Shaping a minibinder against a conserved Sulfolobus acidocaldarius protein

The binder covers a patch of this conserved Sulfolobus acidocaldarius protein where a helix meets several strands and loops, mixing nonpolar and charged side chains. Everything said here about structure and binding comes from prediction, with nothing measured.

Target sequence: MILVQMWFVYSRKITKAAIEYAGENPQKLEIKLKPKQSVKIQVTGKTTILTTGWLTLKYKGTKQRIYKIRLINHYGEIELVNESLISSTNVIILKSNSG

Starting binder, 82 residues: SAELERIFREIVAAVESGDPNLARVVRRLFKGASKKERLDIAFRVSDYFDKRNDEASQRRVAKVTMIAMGLSESEFPGEDDQ

The predicted pose of the binder on its target:
């Protein structure tokens, strides 16, 4: 309950910061990843990833752990993996314009 | 600018050293920087640590980014979910 309220405040503040930085509305994706679920997403430059837990980010053969917020500058397909056996993770992806 | 480069280097050093006062150091360094400048630095810091896969480094980089975006530590969901 409290975590849900903080997630809404958190995501709203991050979305506002992304708009101020890019000067345009970011494309926003909202996803819930159940235990062991993954999703593949196309990105075209500067992208902000918000999570409620740990995820594994896969990009062009590399793997990286990400936590809460990650800024990336990638082009092409990424994969976000929830490797938890028990917990779901909420994910918001904000695709800002390049530059 | 030389000032933004110094801020970037000092933040990288604080992350690498595991400074227990990271949030305080980052807030102090960002005090004179605009929101755009803070986010530019946050992207550079994220890029610098992009090849690092250890959880401690990734937690610290996330904290830098949240501060750059104007979040207080009390607004970080799951910060105390250890």
């Amino acid at each position: 309950m409290i975590l849900v309220q903080m997630w809404f405040v958190y995501s709203r503040k991050i979305t506002k910061a992304a708009i101020e930085y890019a000067g345009e509305n970011p494309q926003k994706l909202e996803i819930k990843l159940k235990p062991k679920q993954s999703v593949k997403i196309q990105v075209t430059g500067k992208t902000t990833i918000l999570t409620t837990g740990w995820l594994t980010l896969k990009y062009k053969g590399t793997k990286q752990r990400i936590y809460k917020i990650r800024l990336i500058n990638h082009y092409g397909e990424i994969e976000l993996v929830n490797e938890s056996l028990i917990s779901s993770t909420n994910v918001i992806i904000l695709k800002s314009n390049s530059g | 600018s030389a000032e933004l480069e110094r801020i970037f280097r000092e933040i990288v050093a604080a992350v690498e050293s595991g400074d227990p006062n990271l949030a305080r150091v980052v807030r102090r360094l960002f005090k004179g920087a605009s929101k755009k400048e803070r986010l530019d630095i946050a992207f550079r810091v994220s890029d610098y640590f992009d090849k690092r896969n250890d959880e401690a480094s990734q937690r610290r980089v996330a904290k830098v980014t949240m501060i750059a975006m104007g979040l207080s530590e009390s607004e970080f969901p799951g910060e105390d979910d250890q």

The binder meets the target through its third and fourth helices and the loops that follow them. Initially, its F43, T65 and M69 rest on a nonpolar area that includes target A17, Y21, I69 and L71. Each step makes two replacements in the parent sequence, the best design so far, and is compared with it. Replacements are always in the binder, and their partners are labelled as target residues.

1. L39F + L71H ranks lower. F39 reaches target A17 and E20 as well as Y21, but binder F43 loses Y21, perhaps crowded out by the new ring. H71 hydrogen-bonds to the backbone of target K13 and I14 while giving up target Y10. The starting design remains the parent sequence.

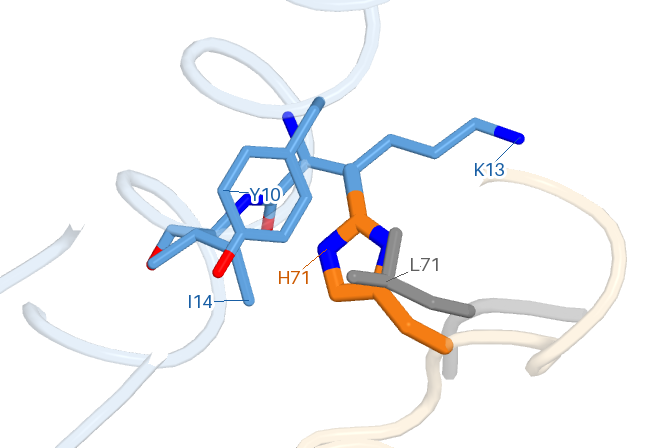
L71H near target Y10, K13 and I14, with the old side chain gray, the new one orange and target residues blue. Throughout, dashed lines are the polar contacts of just the one model drawn; the text counts only contacts that most of the models share.

2. A62D + E75F improves predicted binding and is carried forward. Where alanine hardly reached the target, D62 packs against target I69 and forms a salt bridge with R70. F75 trades a salt bridge to target K13 for packing on M6, W7 and Y10. Charge pairing and nonpolar burial could each contribute.

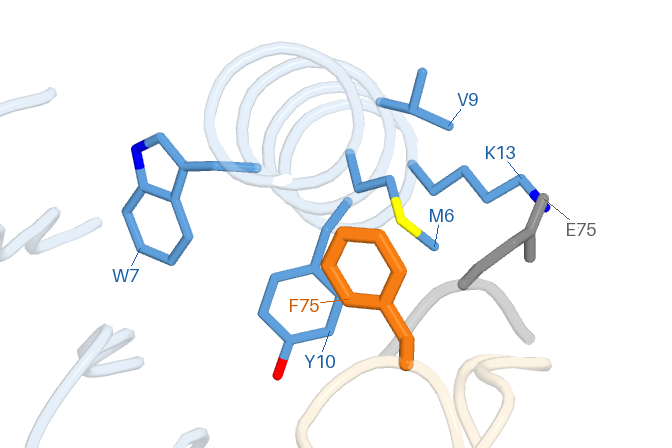
E75F with target M6, W7, V9, Y10 and K13.

3. With D40F + F76Y, predicted affinity is much lower. D40 had a hydrogen bond to target Y21 and a salt bridge to K46; phenylalanine can form neither and finds no stable partner. Y76 keeps target K68 but loses W7 and Y10, possibly because its hydroxyl suits that aromatic surface poorly.

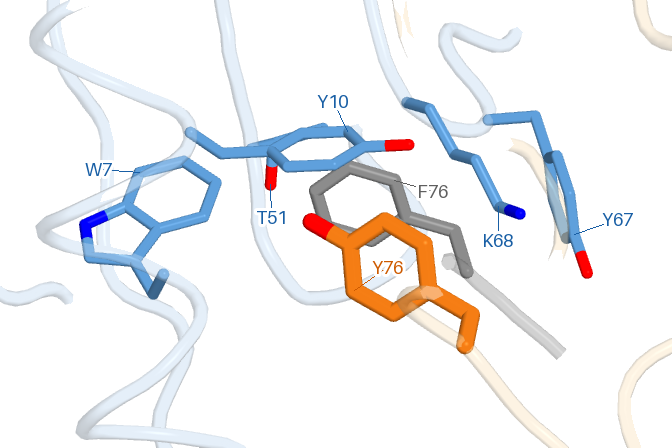
F76Y with target W7, Y10, T51, Y67 and K68.

4. F43Y + L71F is less likely to bind, by the model. F43 touched target Y21, K46, T47, L71 and I72, whereas Y43 retains only target L71. Binder F71 loses target I14. Both larger side chains contact less, suggesting a poorer fit.

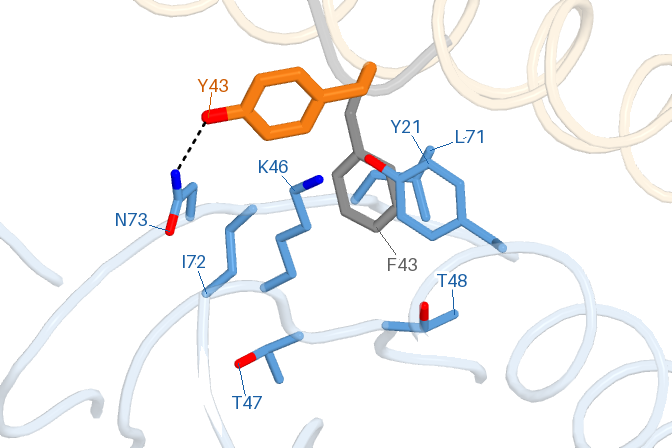
F43Y with target Y21, K46, T47, T48, L71, I72 and N73.

5. F43Y + D50E ranks below the parent sequence. Y43 hydrogen-bonds to target T48 but loses T47 and I72. The longer E50 keeps its bonds to target Y59 and K60 and drops the one to Q64. The new hydrogen bond seems not to repay these losses.

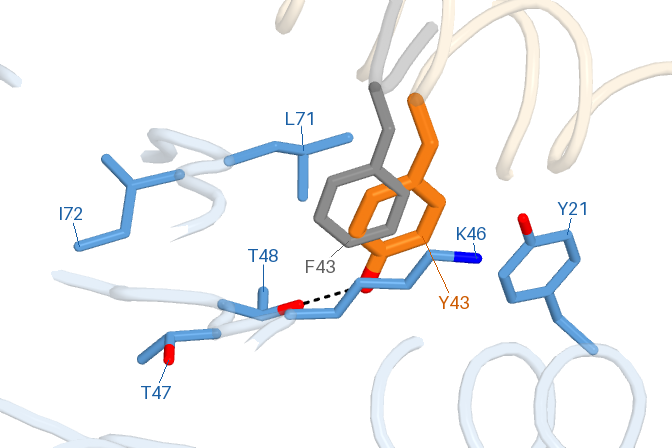
F43Y with target Y21, K46, T47, T48, L71 and I72.

6. D62E + M69V sharply reduces predicted binding. E62 keeps the negative charge yet loses the salt bridge to target R70, which suggests that side-chain length matters here. V69 still touches target I14 and I69, as methionine did, though it may fill the space less well.

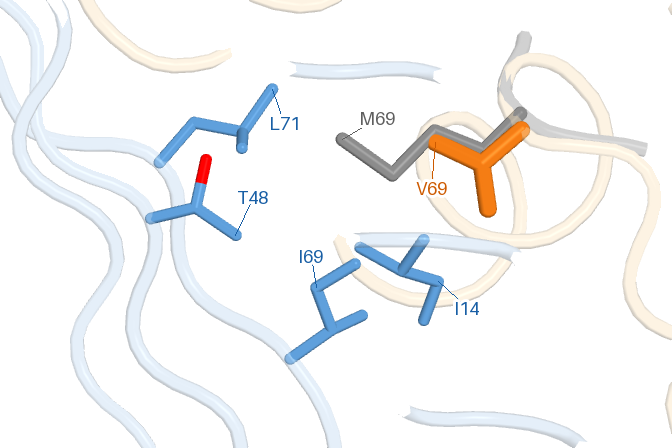
M69V with target I14, T48, I69 and L71.

7. For F43Y + M69L, predicted affinity is lower. Y43 again bonds to target T48 and loses Y21, while L69 keeps target I14 but leaves I69. Tyrosine at 43 has now fallen behind with three different companions, which casts suspicion on it without isolating its effect.

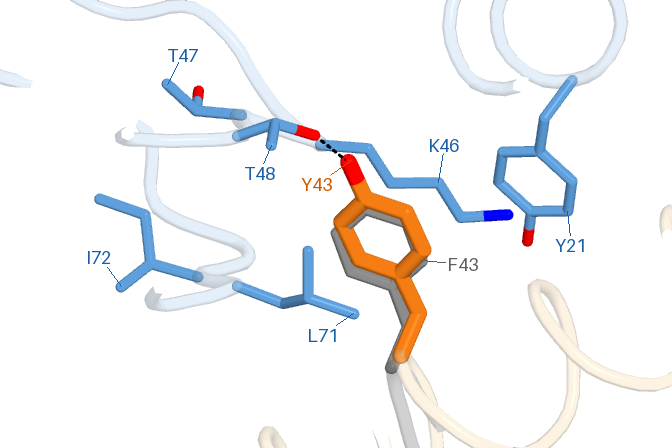
F43Y with target Y21, K46, T47, T48, L71 and I72.

8. F43L + Q58G ranks far lower. The model cannot place this binder with confidence, so there are no new contacts to interpret. The pair removes a broadly packed ring and a glutamine that lay against target R70, and glycine may also loosen the fourth helix.

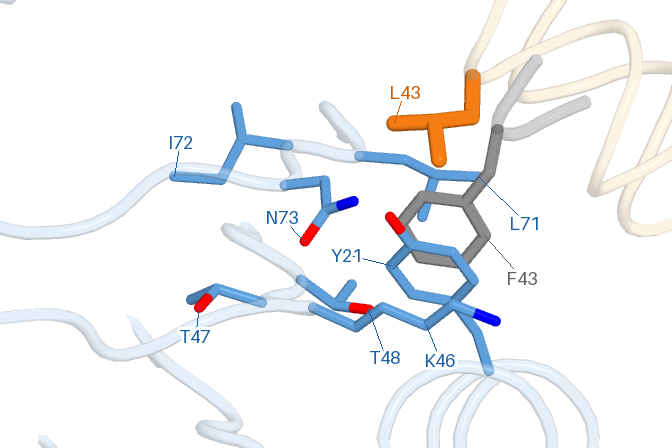
F43L with target Y21, K46, T47, T48, L71, I72 and N73.

9. F43L + F76Y is much less likely to bind, by the model. The binder shifts position. L43 keeps target L71 and I72 and gains N73, but loses Y21, K46 and T47. Y76 moves from target W7, Y10 and K68 to L3 and M6. Either replacement could have unseated it.

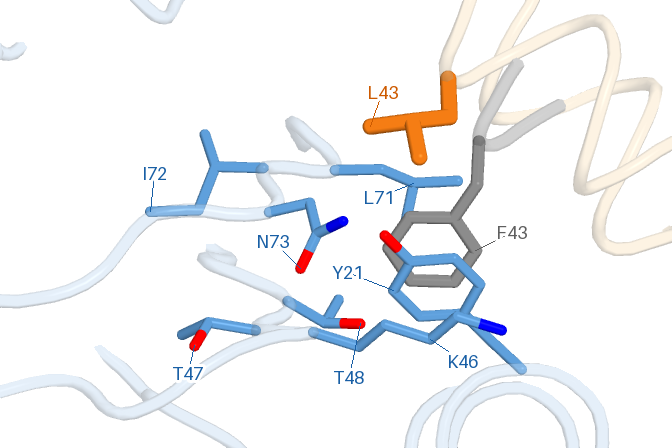
F43L with target Y21, K46, T47, T48, L71, I72 and N73.

10. K36L + D80L greatly reduces predicted binding. L36 adds target E20 to its contact with Y21, and L80 finds target K68, but binder D40 loses its salt bridge to target K46. Removing charges from probably exposed positions may be costly; the contacts alone hardly explain so large a drop.

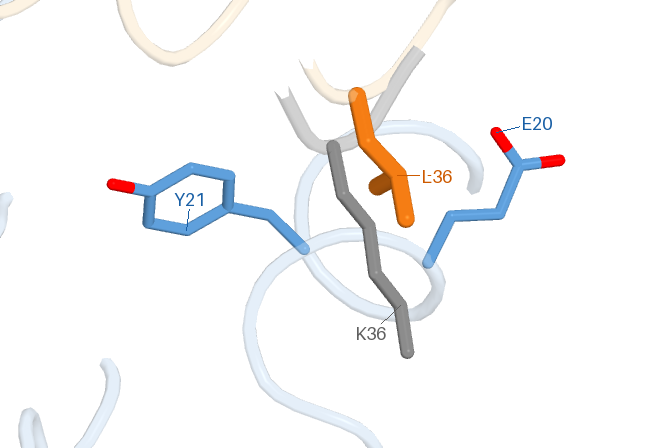
K36L with target E20 and Y21.

11. F43Q + K51G ranks higher and becomes the parent sequence. Q43 packs on target Y21, L71, I72 and N73, so this site can do without a ring. K51 had no lasting partner, whereas G51 makes a backbone-to-backbone hydrogen bond with target K63. Glycine's flexibility plausibly lets the loop approach, though the two effects cannot be separated.

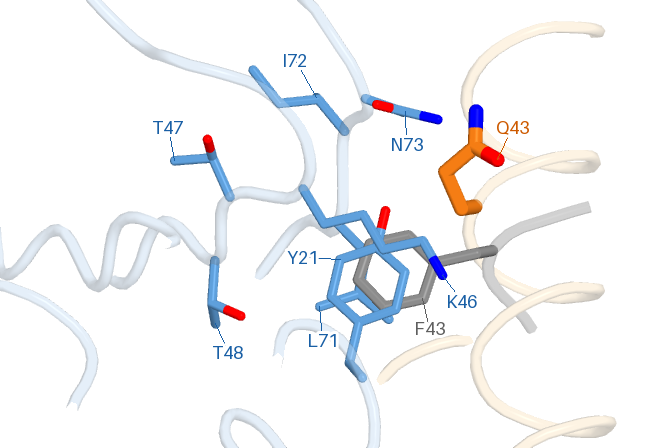
F43Q with target Y21, K46, T47, T48, L71, I72 and N73.

12. After G51A + E79D, predicted affinity is far lower. A51 loses the backbone bond to target K63, and nearby binder S46, D47 and D50 lose hydrogen bonds to target Q64, Y59 and T62, respectively. Residue 79 only grazes the target in either form, so the loss of glycine is the likelier cause.

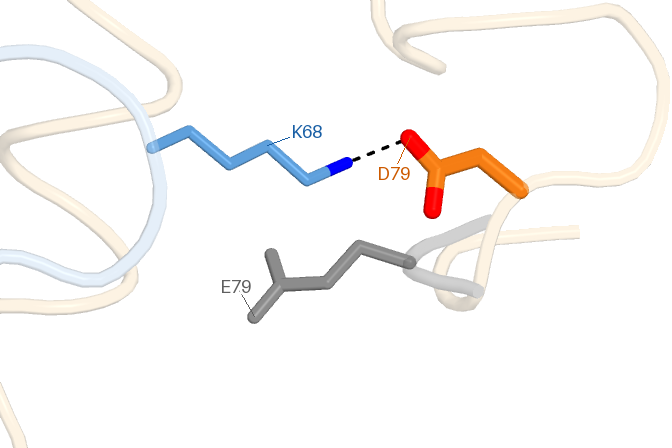
E79D near target K68, with the old binder laid onto the new pose.

13. M66A + F76M is more likely to bind, by the model, and is kept. A66 gives up target K68, and M76 retains K68 while leaving Y10. Binder S72 and S74 now hydrogen-bond to target Y10. Removing bulk may let this loop settle differently.

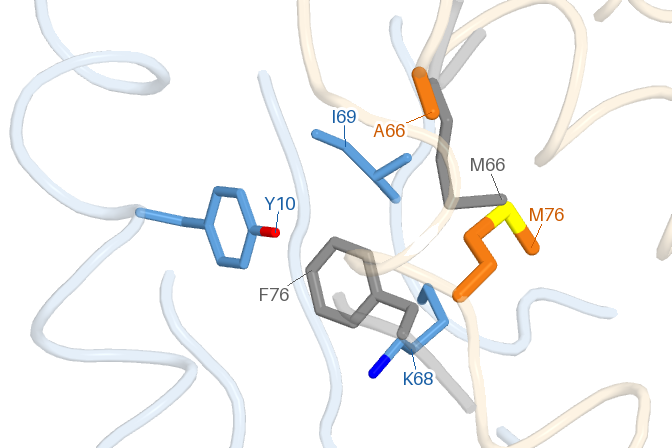
F76M and M66A with target Y10, K68 and I69.

14. D50E + S72P ranks far lower. E50 exchanges hydrogen bonds to target T62 and Q64 for a salt bridge to K60. P72 packs on target Y10 but lacks serine's hydroxyl to bond with it, and binder F75 loses its backbone bond to that tyrosine too.

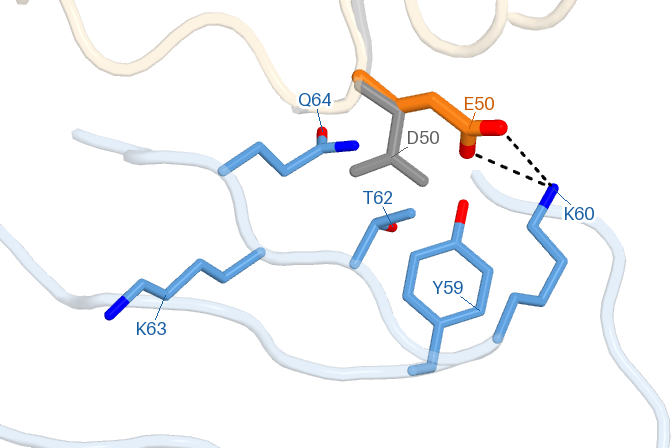
D50E with target Y59, K60, T62, K63 and Q64.

15. With S46P + R52V, predicted binding is greatly reduced. P46 still touches target R70 but loses the hydrogen bond to Q64, and proline probably distorts the third helix. Arginine at 52 only brushed target K63, and valine makes no lasting contact.

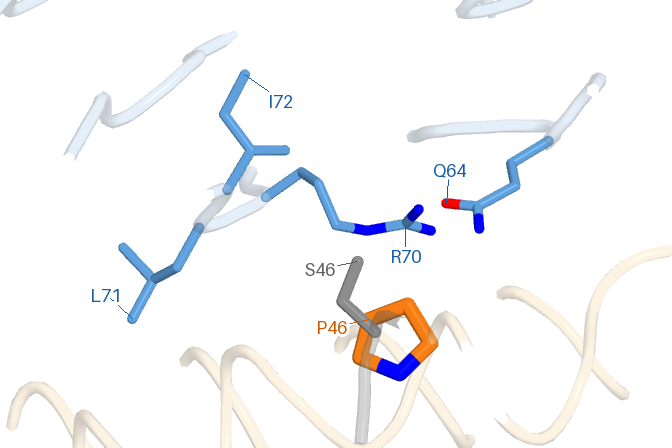
S46P with target Q64, R70, L71 and I72.

16. V61I + A66M gives much lower predicted affinity. I61 packs on target R70 as valine did. The restored M66 regains target K68, while binder S72 and S74 lose their bonds to target Y10. This mirrors step 13 and suggests that a small residue at 66 suits the neighbouring loop.

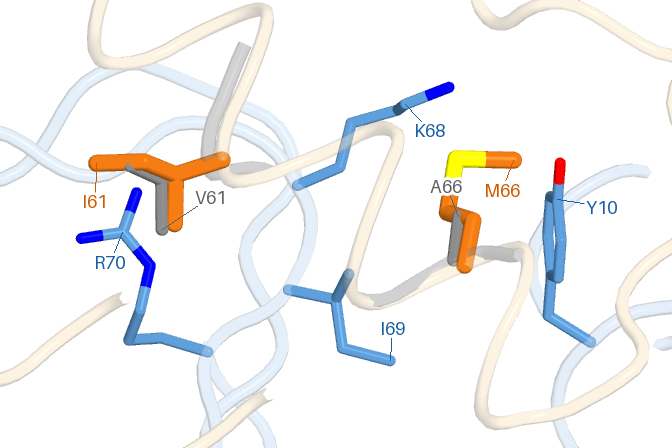
A66M and V61I with target Y10, K68, I69 and R70.

17. K35L + P77G ranks higher and is carried forward. K35 was only packing against target E20, with no salt bridge, and L35 extends that packing to K16. G77 gives up a marginal touch on target K68 and may relax the tail. Elsewhere, binder D50 gains a hydrogen bond to target Y59, while D40 loses its salt bridge to target K46.

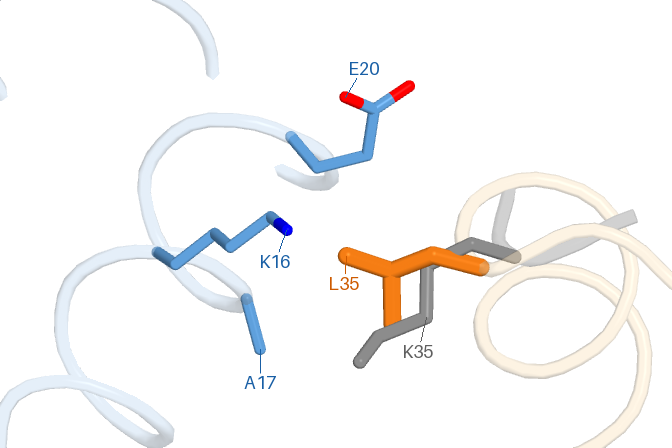
K35L with target K16, A17 and E20.

18. L71Q + M76Q is far less likely to bind, by the model. No reliable bound arrangement emerges. Binder L71 had covered target K13 and I14, and M76 lay on target K68, so making both polar probably removes the loop's nonpolar hold.

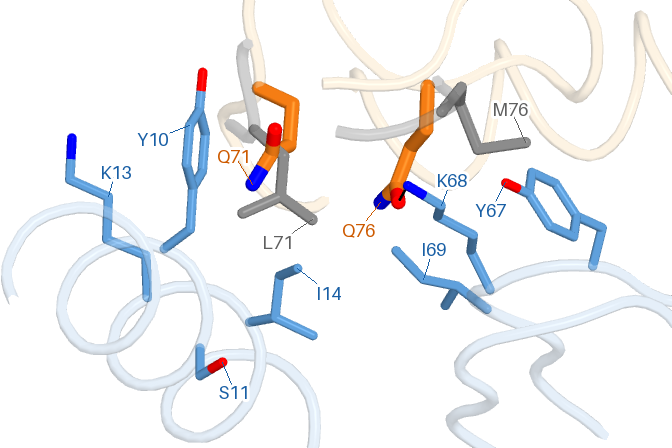
L71Q and M76Q with target Y10, S11, K13, I14, Y67, K68 and I69.

19. D50E + D62A reduces predicted binding. A62 loses the salt bridge to target R70 and the hydrogen bond to the backbone of target Y67. Binder E50 and D47 take over pairing with R70, but E50 no longer packs on target Y59, T62 or Q64. The rearranged charges apparently do not compensate.

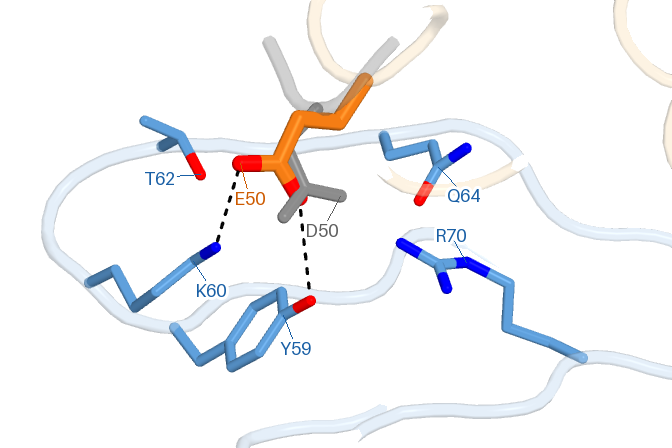
D50E with target Y59, K60, T62, Q64 and R70.

The best design is the one from step 17. It carries K35L + F43Q + K51G + A62D + M66A + E75F + F76M + P77G, ranks far above the start and has a confidently predicted interface.

Final binder: SAELERIFREIVAAVESGDPNLARVVRRLFKGASLKERLDIAQRVSDYFDGRNDEASQRRVDKVTAIAMGLSESFMGGEDDQ

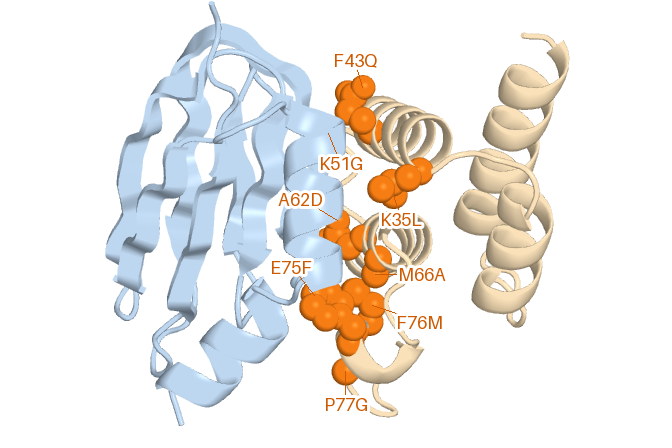
The whole final complex, with the target pale blue, the binder pale orange and side chains that differ from the start as orange spheres.

The predictions favor a nonpolar centre, with binder L39, T65, M69 and L71 together covering target I14, A17, Y21, I69 and L71. Around it, binder L35 lies on target K16 and E20, Q43 on target Y21 and L71 to N73, and F75 and M76 on target K68. Along the charged edge they favor short acidic side chains: binder D62 facing target R70, and D50 facing target Y59 and K60. Glycine at binder 51 and alanine at 66 appear to give the loops room.

The model disfavors designs with glutamate at binder 50 or 62, tyrosine or leucine at 43, tyrosine at 76, proline at 46 or 72, branched residues at 69, or polar or aromatic residues at 71. Because every replacement came paired with another, these are tendencies in the predictions, and no single residue's effect is established.